Designing a Minibinder Against a Silvimonas DUF971 Protein

A tyrosine on one of the target's strands marked one end of the binding site. From there the surface ran across a hydrophobic patch to loops and a helix bearing arginines. The target was a DUF971 family protein from Silvimonas, possibly a single domain of it, and the binder was a helical protein of 88 residues. Every structure and outcome below came from comparing computed models, and none was measured.

Target sequence: MTPQQVVLTAQTLLLDWGDGPLRLTHVQLRAACRCSQCEAARRQGRGQTPAQDIRITRVEPLGHYAVQLVFSDGHDRGIYPWSMLRQLAA

Starting binder: GISKEELIEEIIKFADEVGDLIEEDHEKAKKKLIEFVEKYADQFSPYTIGDYQWEAVGKSSGEKKKKLLKLAATFEWDYFDYLDEQNQ

In silico complex, binder last:
């Protein structure tokens, strides 16, 4: 379920499925990453709160399923299904 | 058991198998992914399998890479949810 609009601003990723904009902060998105590296760290007690100045540096859609977000800390394993982004914003 | 390189090749083959299915019939793709991970679970943790999947992404380009990235998202969001549900 692909949004109709995706806008990266300095503060948020804005998503709109036609029913109004939903916003997720860059920090929220970095903290929500479920990649194997982030998940392993969290389960081993080495989970970390992202820096408050973290920024998304690249947004790469993957068809109608998901989007890859690359972050200013070099993290490029963040892949988010569009449906999960909608749930996070709700 | 199999080697790291052999598992990476199996991951690439698996992504070709299910890459379109992830969007066409996600529940079927999820079931196939669970079976794939469980096949290697005695030798490799899910986190190790996830890391090898990212190595496969790095070795790939074009449509093959896109299928591997879709698989990565399914693994990270659906497989780990499945694990959490098993531990409720």
């Amino acid at each position: 379920m692909t949004p109709q609009q995706v806008v990266l601003t300095a503060q948020t990723l804005l998503l709109d499925w036609g029913d109004g904009p939903l916003r997720l902060t860059h920090v929220q998105l970095r903290a929500a990453c479920r990649c194997s590296q982030c998940e392993a760290a969290r389960r081993q007690g080495r989970g970390q709160t992202p820096a408050q100045d973290i920024r998304i540096t690249r947004v790469e859609p993957l068809g109608h399923y998901a989007v890859q977000l690359v972050f200013s800390d070099g993290h490029d394993r963040g892949i988010y299904p569009w449906s999960m982004l909608r749930q996070l914003a709700a | 058991g199999i080697s790291k390189e052999e598992l990476i090749e199996e991951i690439i083959k698996f992504a070709d198998e299910v890459g379109d299915l992830i969007e066409e019939d996600h529940e079927k793709a999820k079931k196939k992914l669970i079976e794939f991970v469980e096949k290697y679970a005695d030798q490799f943790s899910p986190y190790t399998i996830g890391d090898y999947q990212w190595e496969a992404v790095g070795k790939s380009s074009g449509e093959k890479k896109k299928k591997l990235l879709k698989l990565a998202a399914t693994f990270e969001w659906d497989y780990f949810d499945y694990l959490d549900e098993q531990n409720q």

At the start, the binder's I22, E23, H26, K70, A73 and T74 surrounded that tyrosine, the target's Y65. Binder helix 4 crossed the target's L62, I79, P81 and R34, while helix 3 met its S36, R43 and R77. Each round mutated the working design, meaning the best binder so far, and was judged against it.

Round 1. For A73V+E76Y, both in helix 4, the prediction was essentially unchanged binding. The valine kept the alanine's contacts with target Y65, I79 and P81, and the tyrosine added target I79 to the glutamate's R34 and C35. Elsewhere, binder I22 and H26 lost target Y65, and binder L69 lost I79, so gains and losses may have cancelled. Neither mutation was kept.

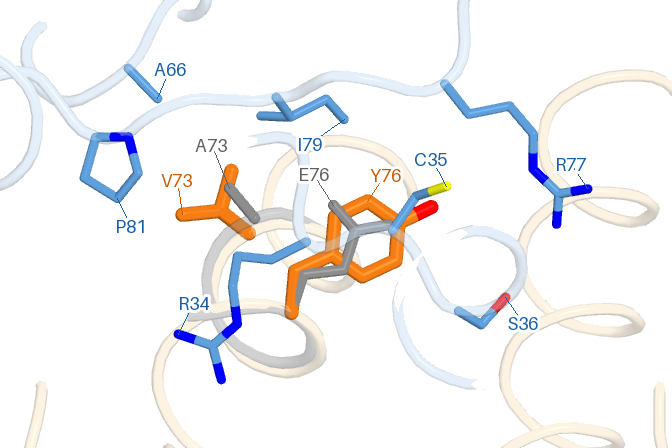
A73V+E76Y near target R34, C35, I79 and P81, with old side chains gray, new ones orange and target residues blue. Throughout, dashed lines are the polar contacts of just the one model drawn; some don't hold up in repeat predictions, and the text doesn't count them.

Round 2. The binder bearing L69K in helix 4 was predicted to hold the target better than the working design. The leucine had rested against target L62 and I79. The lysine kept both and also reached target Q68, forming a hydrogen bond. Its hydrocarbon stem and charged tip probably suited this border between nonpolar and polar surface. L69K was carried forward.

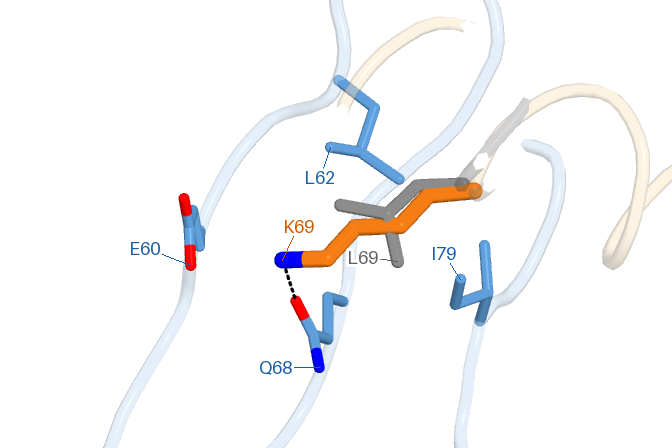
L69K beside target E60, L62, Q68 and I79.

Round 3. Compared with the working design, E76D showed no real change in computed affinity. The glutamate had touched target R34 and C35, with a backbone hydrogen bond to R34, whereas the shorter aspartate made no lasting contact. Binder W77 rearranged, trading a hydrogen bond to the backbone of target I79 for one to that of R34. The glutamate apparently contributed little on balance, but it stayed.

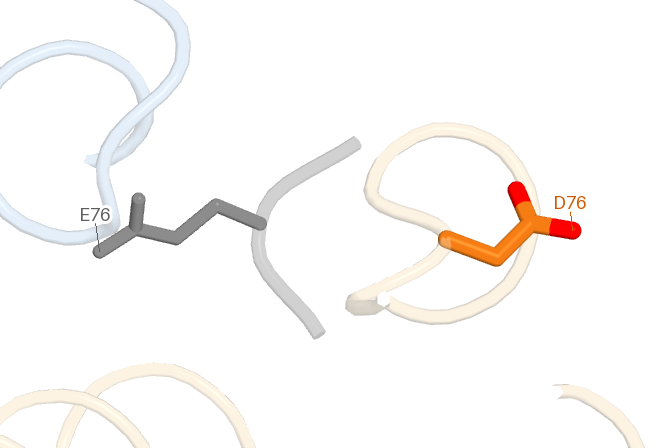
E76D, with the old binder laid onto the new pose and no target residue near enough to draw.

Round 4. For A73V+W77V, predicted binding fell sharply. The model could not place this binder reliably, so no new contacts could be read. Binder W77, in helix 4, had lain against target R34, Y80, P81 and M84 and hydrogen-bonded to the backbone of I79, a role too large and polar for valine. Since A73V had been tolerated in round 1, losing the tryptophan was the likelier cause, though it was not tested alone. The pair was discarded.

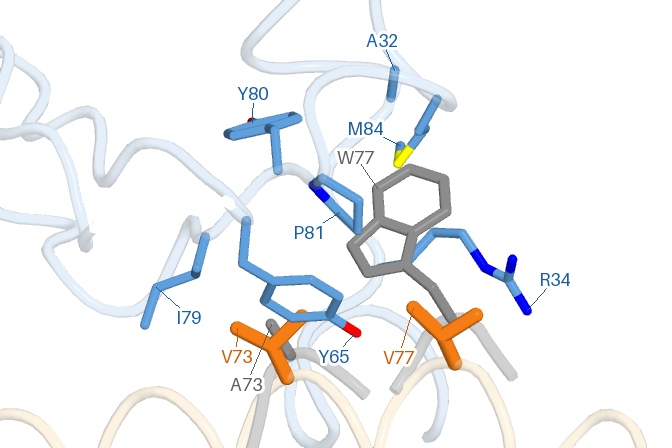
A73V+W77V with target R34, Y65, I79, Y80, P81 and M84.

Round 5. With W54Q in helix 3, the binder was expected to hold the target less well. The tryptophan had spanned target R77 and I79, but the glutamine reached only R77. A broad ring can cover both an arginine's stem and a neighbouring aliphatic group, and that coverage was probably what the glutamine lacked. W54 was retained.

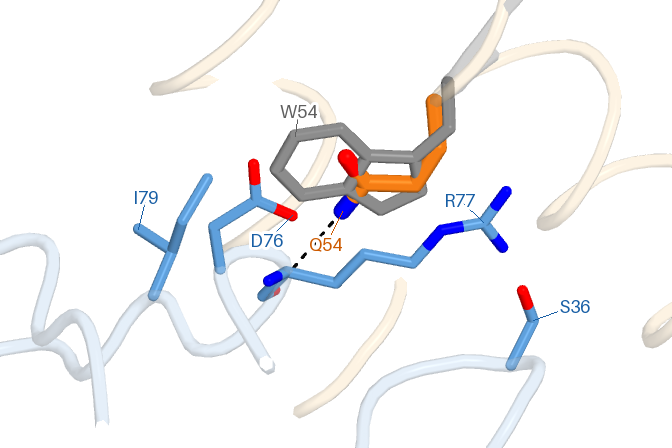
W54Q near target S36, D76, R77 and I79.

Round 6. D81P left modelled affinity about where it was. The aspartate, late in helix 4, had formed a salt bridge with target R34, which the proline merely touched. Binder E76 gained contact with target I79, while binder H26 and T74 lost interactions with Y65. The salt bridge seemed dispensable, and any helix strain from proline did not show in the outcome. D81P was not adopted.

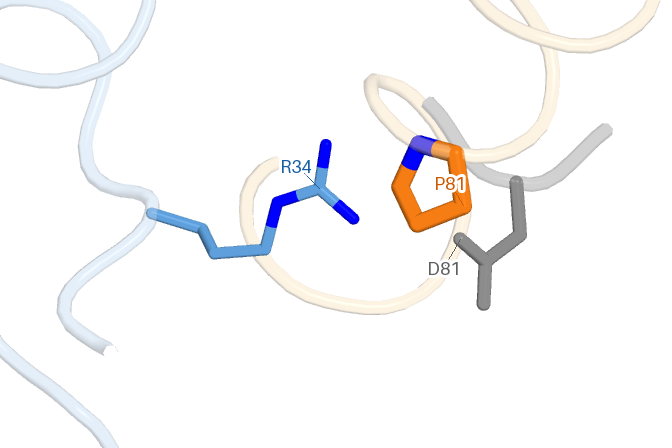
D81P beside target R34.

Round 7. For H26M in helix 2, predicted binding went down. Both side chains touched target Y65. Binder T74 lost its hydrogen bond to that tyrosine, but this had also happened without net cost in rounds 3 and 6, so the contacts did not explain the decline. H26 stayed.

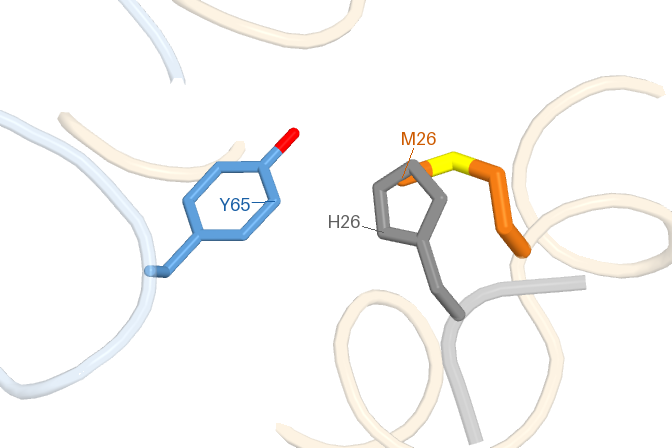
H26M beside target Y65.

Round 8. The binder bearing V37A+E76N was predicted to grip the target far better than the working design. Position 37, in helix 2, made no stable target contact before or after. The asparagine still touched target R34 and C35, though without the backbone hydrogen bond to R34, and binder W54 gained contact with target D76. These small shifts did not account for so large a gain. Removing a charge near backbone carbonyls may have helped, as might altered packing within the binder, but neither mutation was isolated. Both were carried forward.

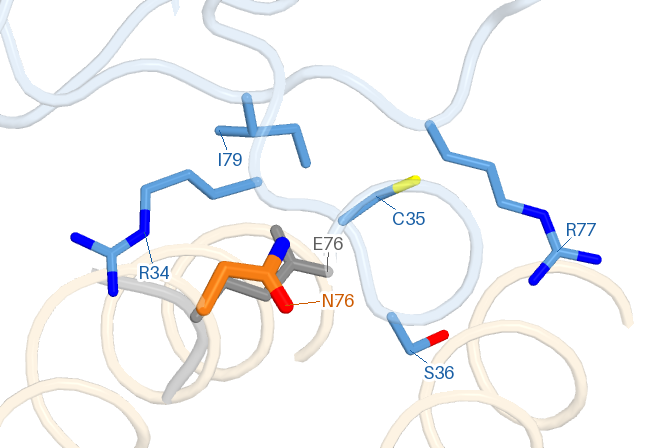
E76N among target R34, C35, S36, R77 and I79.

Round 9. Against this new working design, G50V showed a loss of computed affinity. The glycine in helix 3 had only grazed target S36, and the valine made fuller contact. However, binder Y47 shifted from target R43 to S36, and binder W54 lost target D76. The branched side chain may have crowded a place where the helix needed to lie close. The glycine was kept.

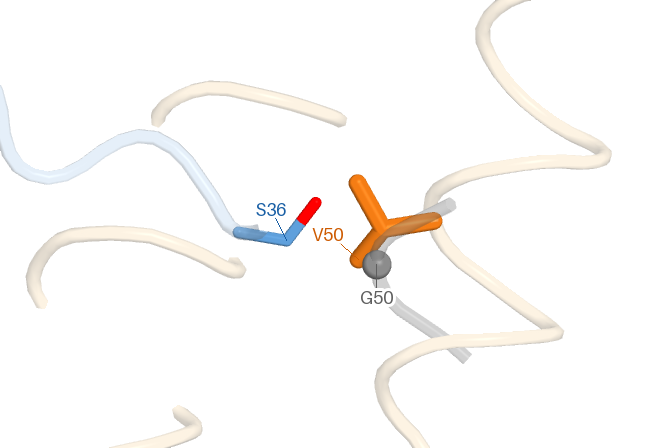
G50V facing target S36.

Round 10. For Y47K+W77L, the prediction was weaker binding. The tyrosine in helix 3 had covered target E39, A40 and R43, whereas the lysine touched only A40. The leucine kept target R34 and P81 but lost Y80, M84 and the hydrogen bond to the I79 backbone. Binder D51 also lost its hydrogen bond to target S36. Both mutations removed aromatic surface, and either could have been responsible. Neither was kept.

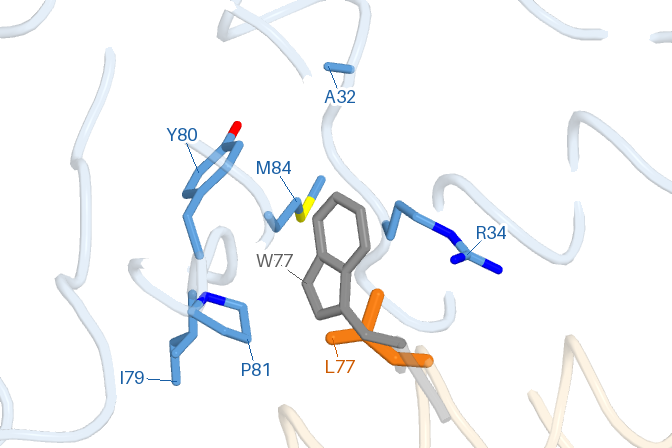
W77L near target R34, I79, Y80, P81 and M84.

Round 11. The binder bearing F80Y in helix 4 was expected to bind about as well as the working design. Either ring lay against target E39, and the added hydroxyl found no hydrogen-bonding partner on the target. Binder Y47 gained a hydrogen bond to target R43 without evident benefit. F80 remained.

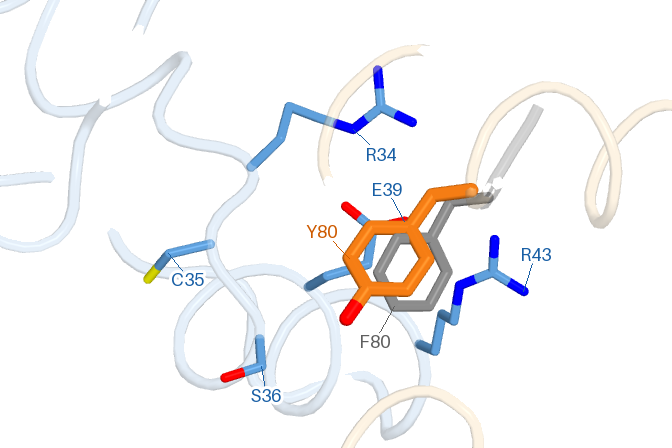
F80Y near target R34, S36, E39 and R43.

Round 12. Relative to the working design, Y47F+N76Q showed a gain in predicted affinity. The phenylalanine preserved the contacts with target E39, A40 and R43, suggesting that the ring sufficed. The glutamine kept target R34 and C35, restored the backbone hydrogen bond to R34, and added hydrogen bonds to the backbone of target R77 and I79. Binder E23 also gained one to the backbone of target Y65. The longer amide's reach was a plausible explanation, although the mutations were not separated. Both were carried forward.

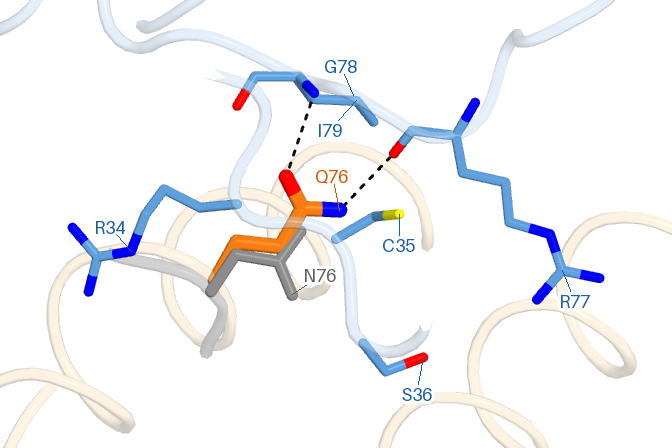
N76Q among target R34, C35, R77, G78 and I79.

Round 13. For W54E+K69T, modelled binding declined. The glutamate made a salt bridge with target R77 and hydrogen bonds to S36, but gave up the tryptophan's contacts with target D76 and I79. The lysine had by now added a salt bridge with target E60 to its contacts with L62, Q68 and I79, and of these the threonine kept only L62. Binder E23 and H26 also lost interactions around target Y65. The new polar bonds apparently could not repay these losses, and the pair was dropped.

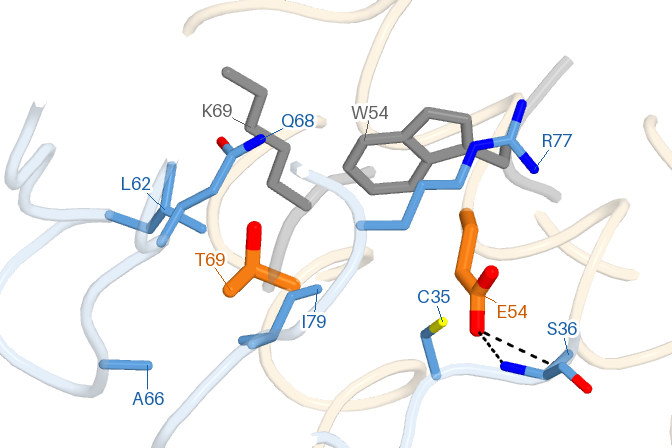
W54E+K69T with target S36, L62, Q68, R77 and I79.

Round 14. The binder bearing K69L+Q76L was predicted to hold the target far less well. Leucine at 69 touched target L62 and I79 but lost E60 and Q68, reversing the change of round 2. Leucine at 76 still touched target R34 and C35 but lost all of the glutamine's hydrogen bonds. Both positions kept nonpolar contact while shedding polar partners, which probably explained the fall. Neither mutation was adopted.

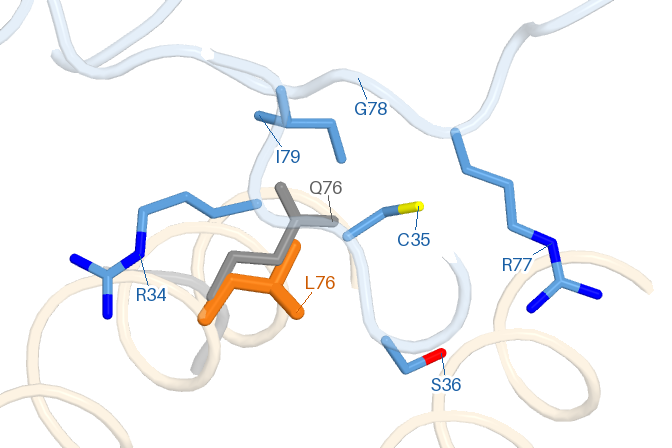
Q76L among target R34, C35, R77, G78 and I79.

Round 15. Compared with the working design, E23N+D51L showed a large loss of predicted affinity. The glutamate in helix 1 had touched target Y65 and hydrogen-bonded to the backbone of H64 and Y65, while the shorter asparagine only brushed Y65. In helix 3, the leucine touched target S36 but forfeited the aspartate's hydrogen bond to it and its salt bridge with target R77. Two separate polar anchors were lost together, so their shares could not be assigned. Both acids stayed.

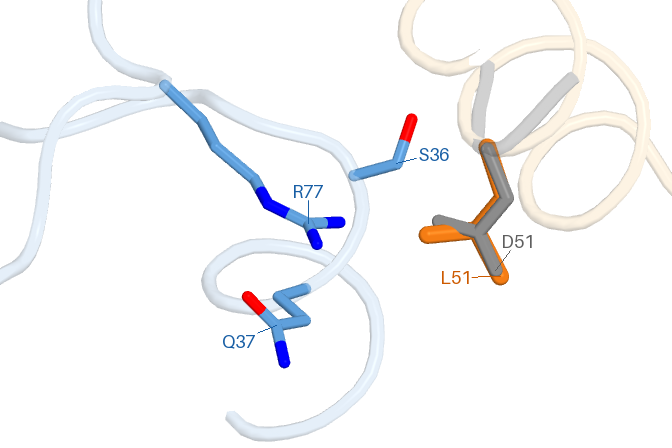
D51L near target S36, Q37 and R77.

Round 16. For E23I+F47L, computed binding was down. The isoleucine touched target Y65, but its side chain could not hydrogen-bond to the backbone there. The leucine retained the phenylalanine's partners, target E39, A40 and R43. Elsewhere, binder W54 lost target D76, and binder K69 lost some contact with Q68. The missing hydrogen bonds were the clearest difference, though a cost from the smaller leucine could not be excluded. The pair was discarded.

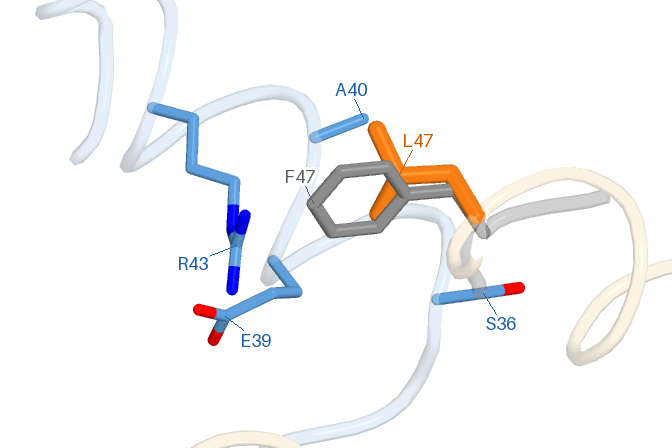
F47L near target S36, E39, A40 and R43.

The best design overall was that of round 12, which differed from the start by V37A+Y47F+L69K+E76Q. It was predicted to bind far better than the starting binder, with a confidently modelled interface.

Final binder: GISKEELIEEIIKFADEVGDLIEEDHEKAKKKLIEFAEKYADQFSPFTIGDYQWEAVGKSSGEKKKKLKKLAATFQWDYFDYLDEQNQ

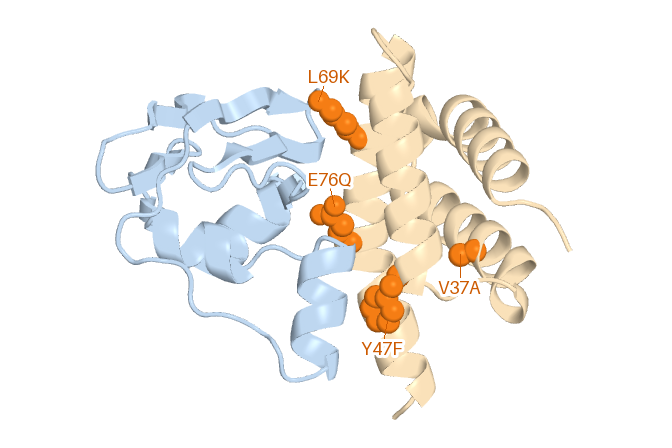
The final complex, with the target pale blue, the binder pale orange and side chains that differ from the start as orange spheres.

Taken together, the predictions favored large aromatic side chains over the target's nonpolar surface. Binder W77 covered target R34, Y80, P81 and M84, and binder W54 spanned target R77 and I79. A ring at binder position 47 suited target E39, A40 and R43, while position 80 accepted phenylalanine or tyrosine.

Around these, the models favored polar side chains of the right reach: lysine at binder 69 for target E60 and Q68, a neutral amide at 76 beside the target's loop backbone, and aspartate at 51 for target S36 and R77. Near target Y65, they favored glutamate at binder 23 and histidine at 26. Alanine at binder 37 accompanied the large gain of round 8, but its role remained unknown. Much of this evidence came from paired mutations, and the clearest single-mutation support was for K69, W54, H26 and G50.

The predictions argued against shrinking either interface tryptophan, putting a branched side chain at binder position 50, or replacing the polar anchors with aliphatic residues that touched the target but could not hydrogen-bond to it.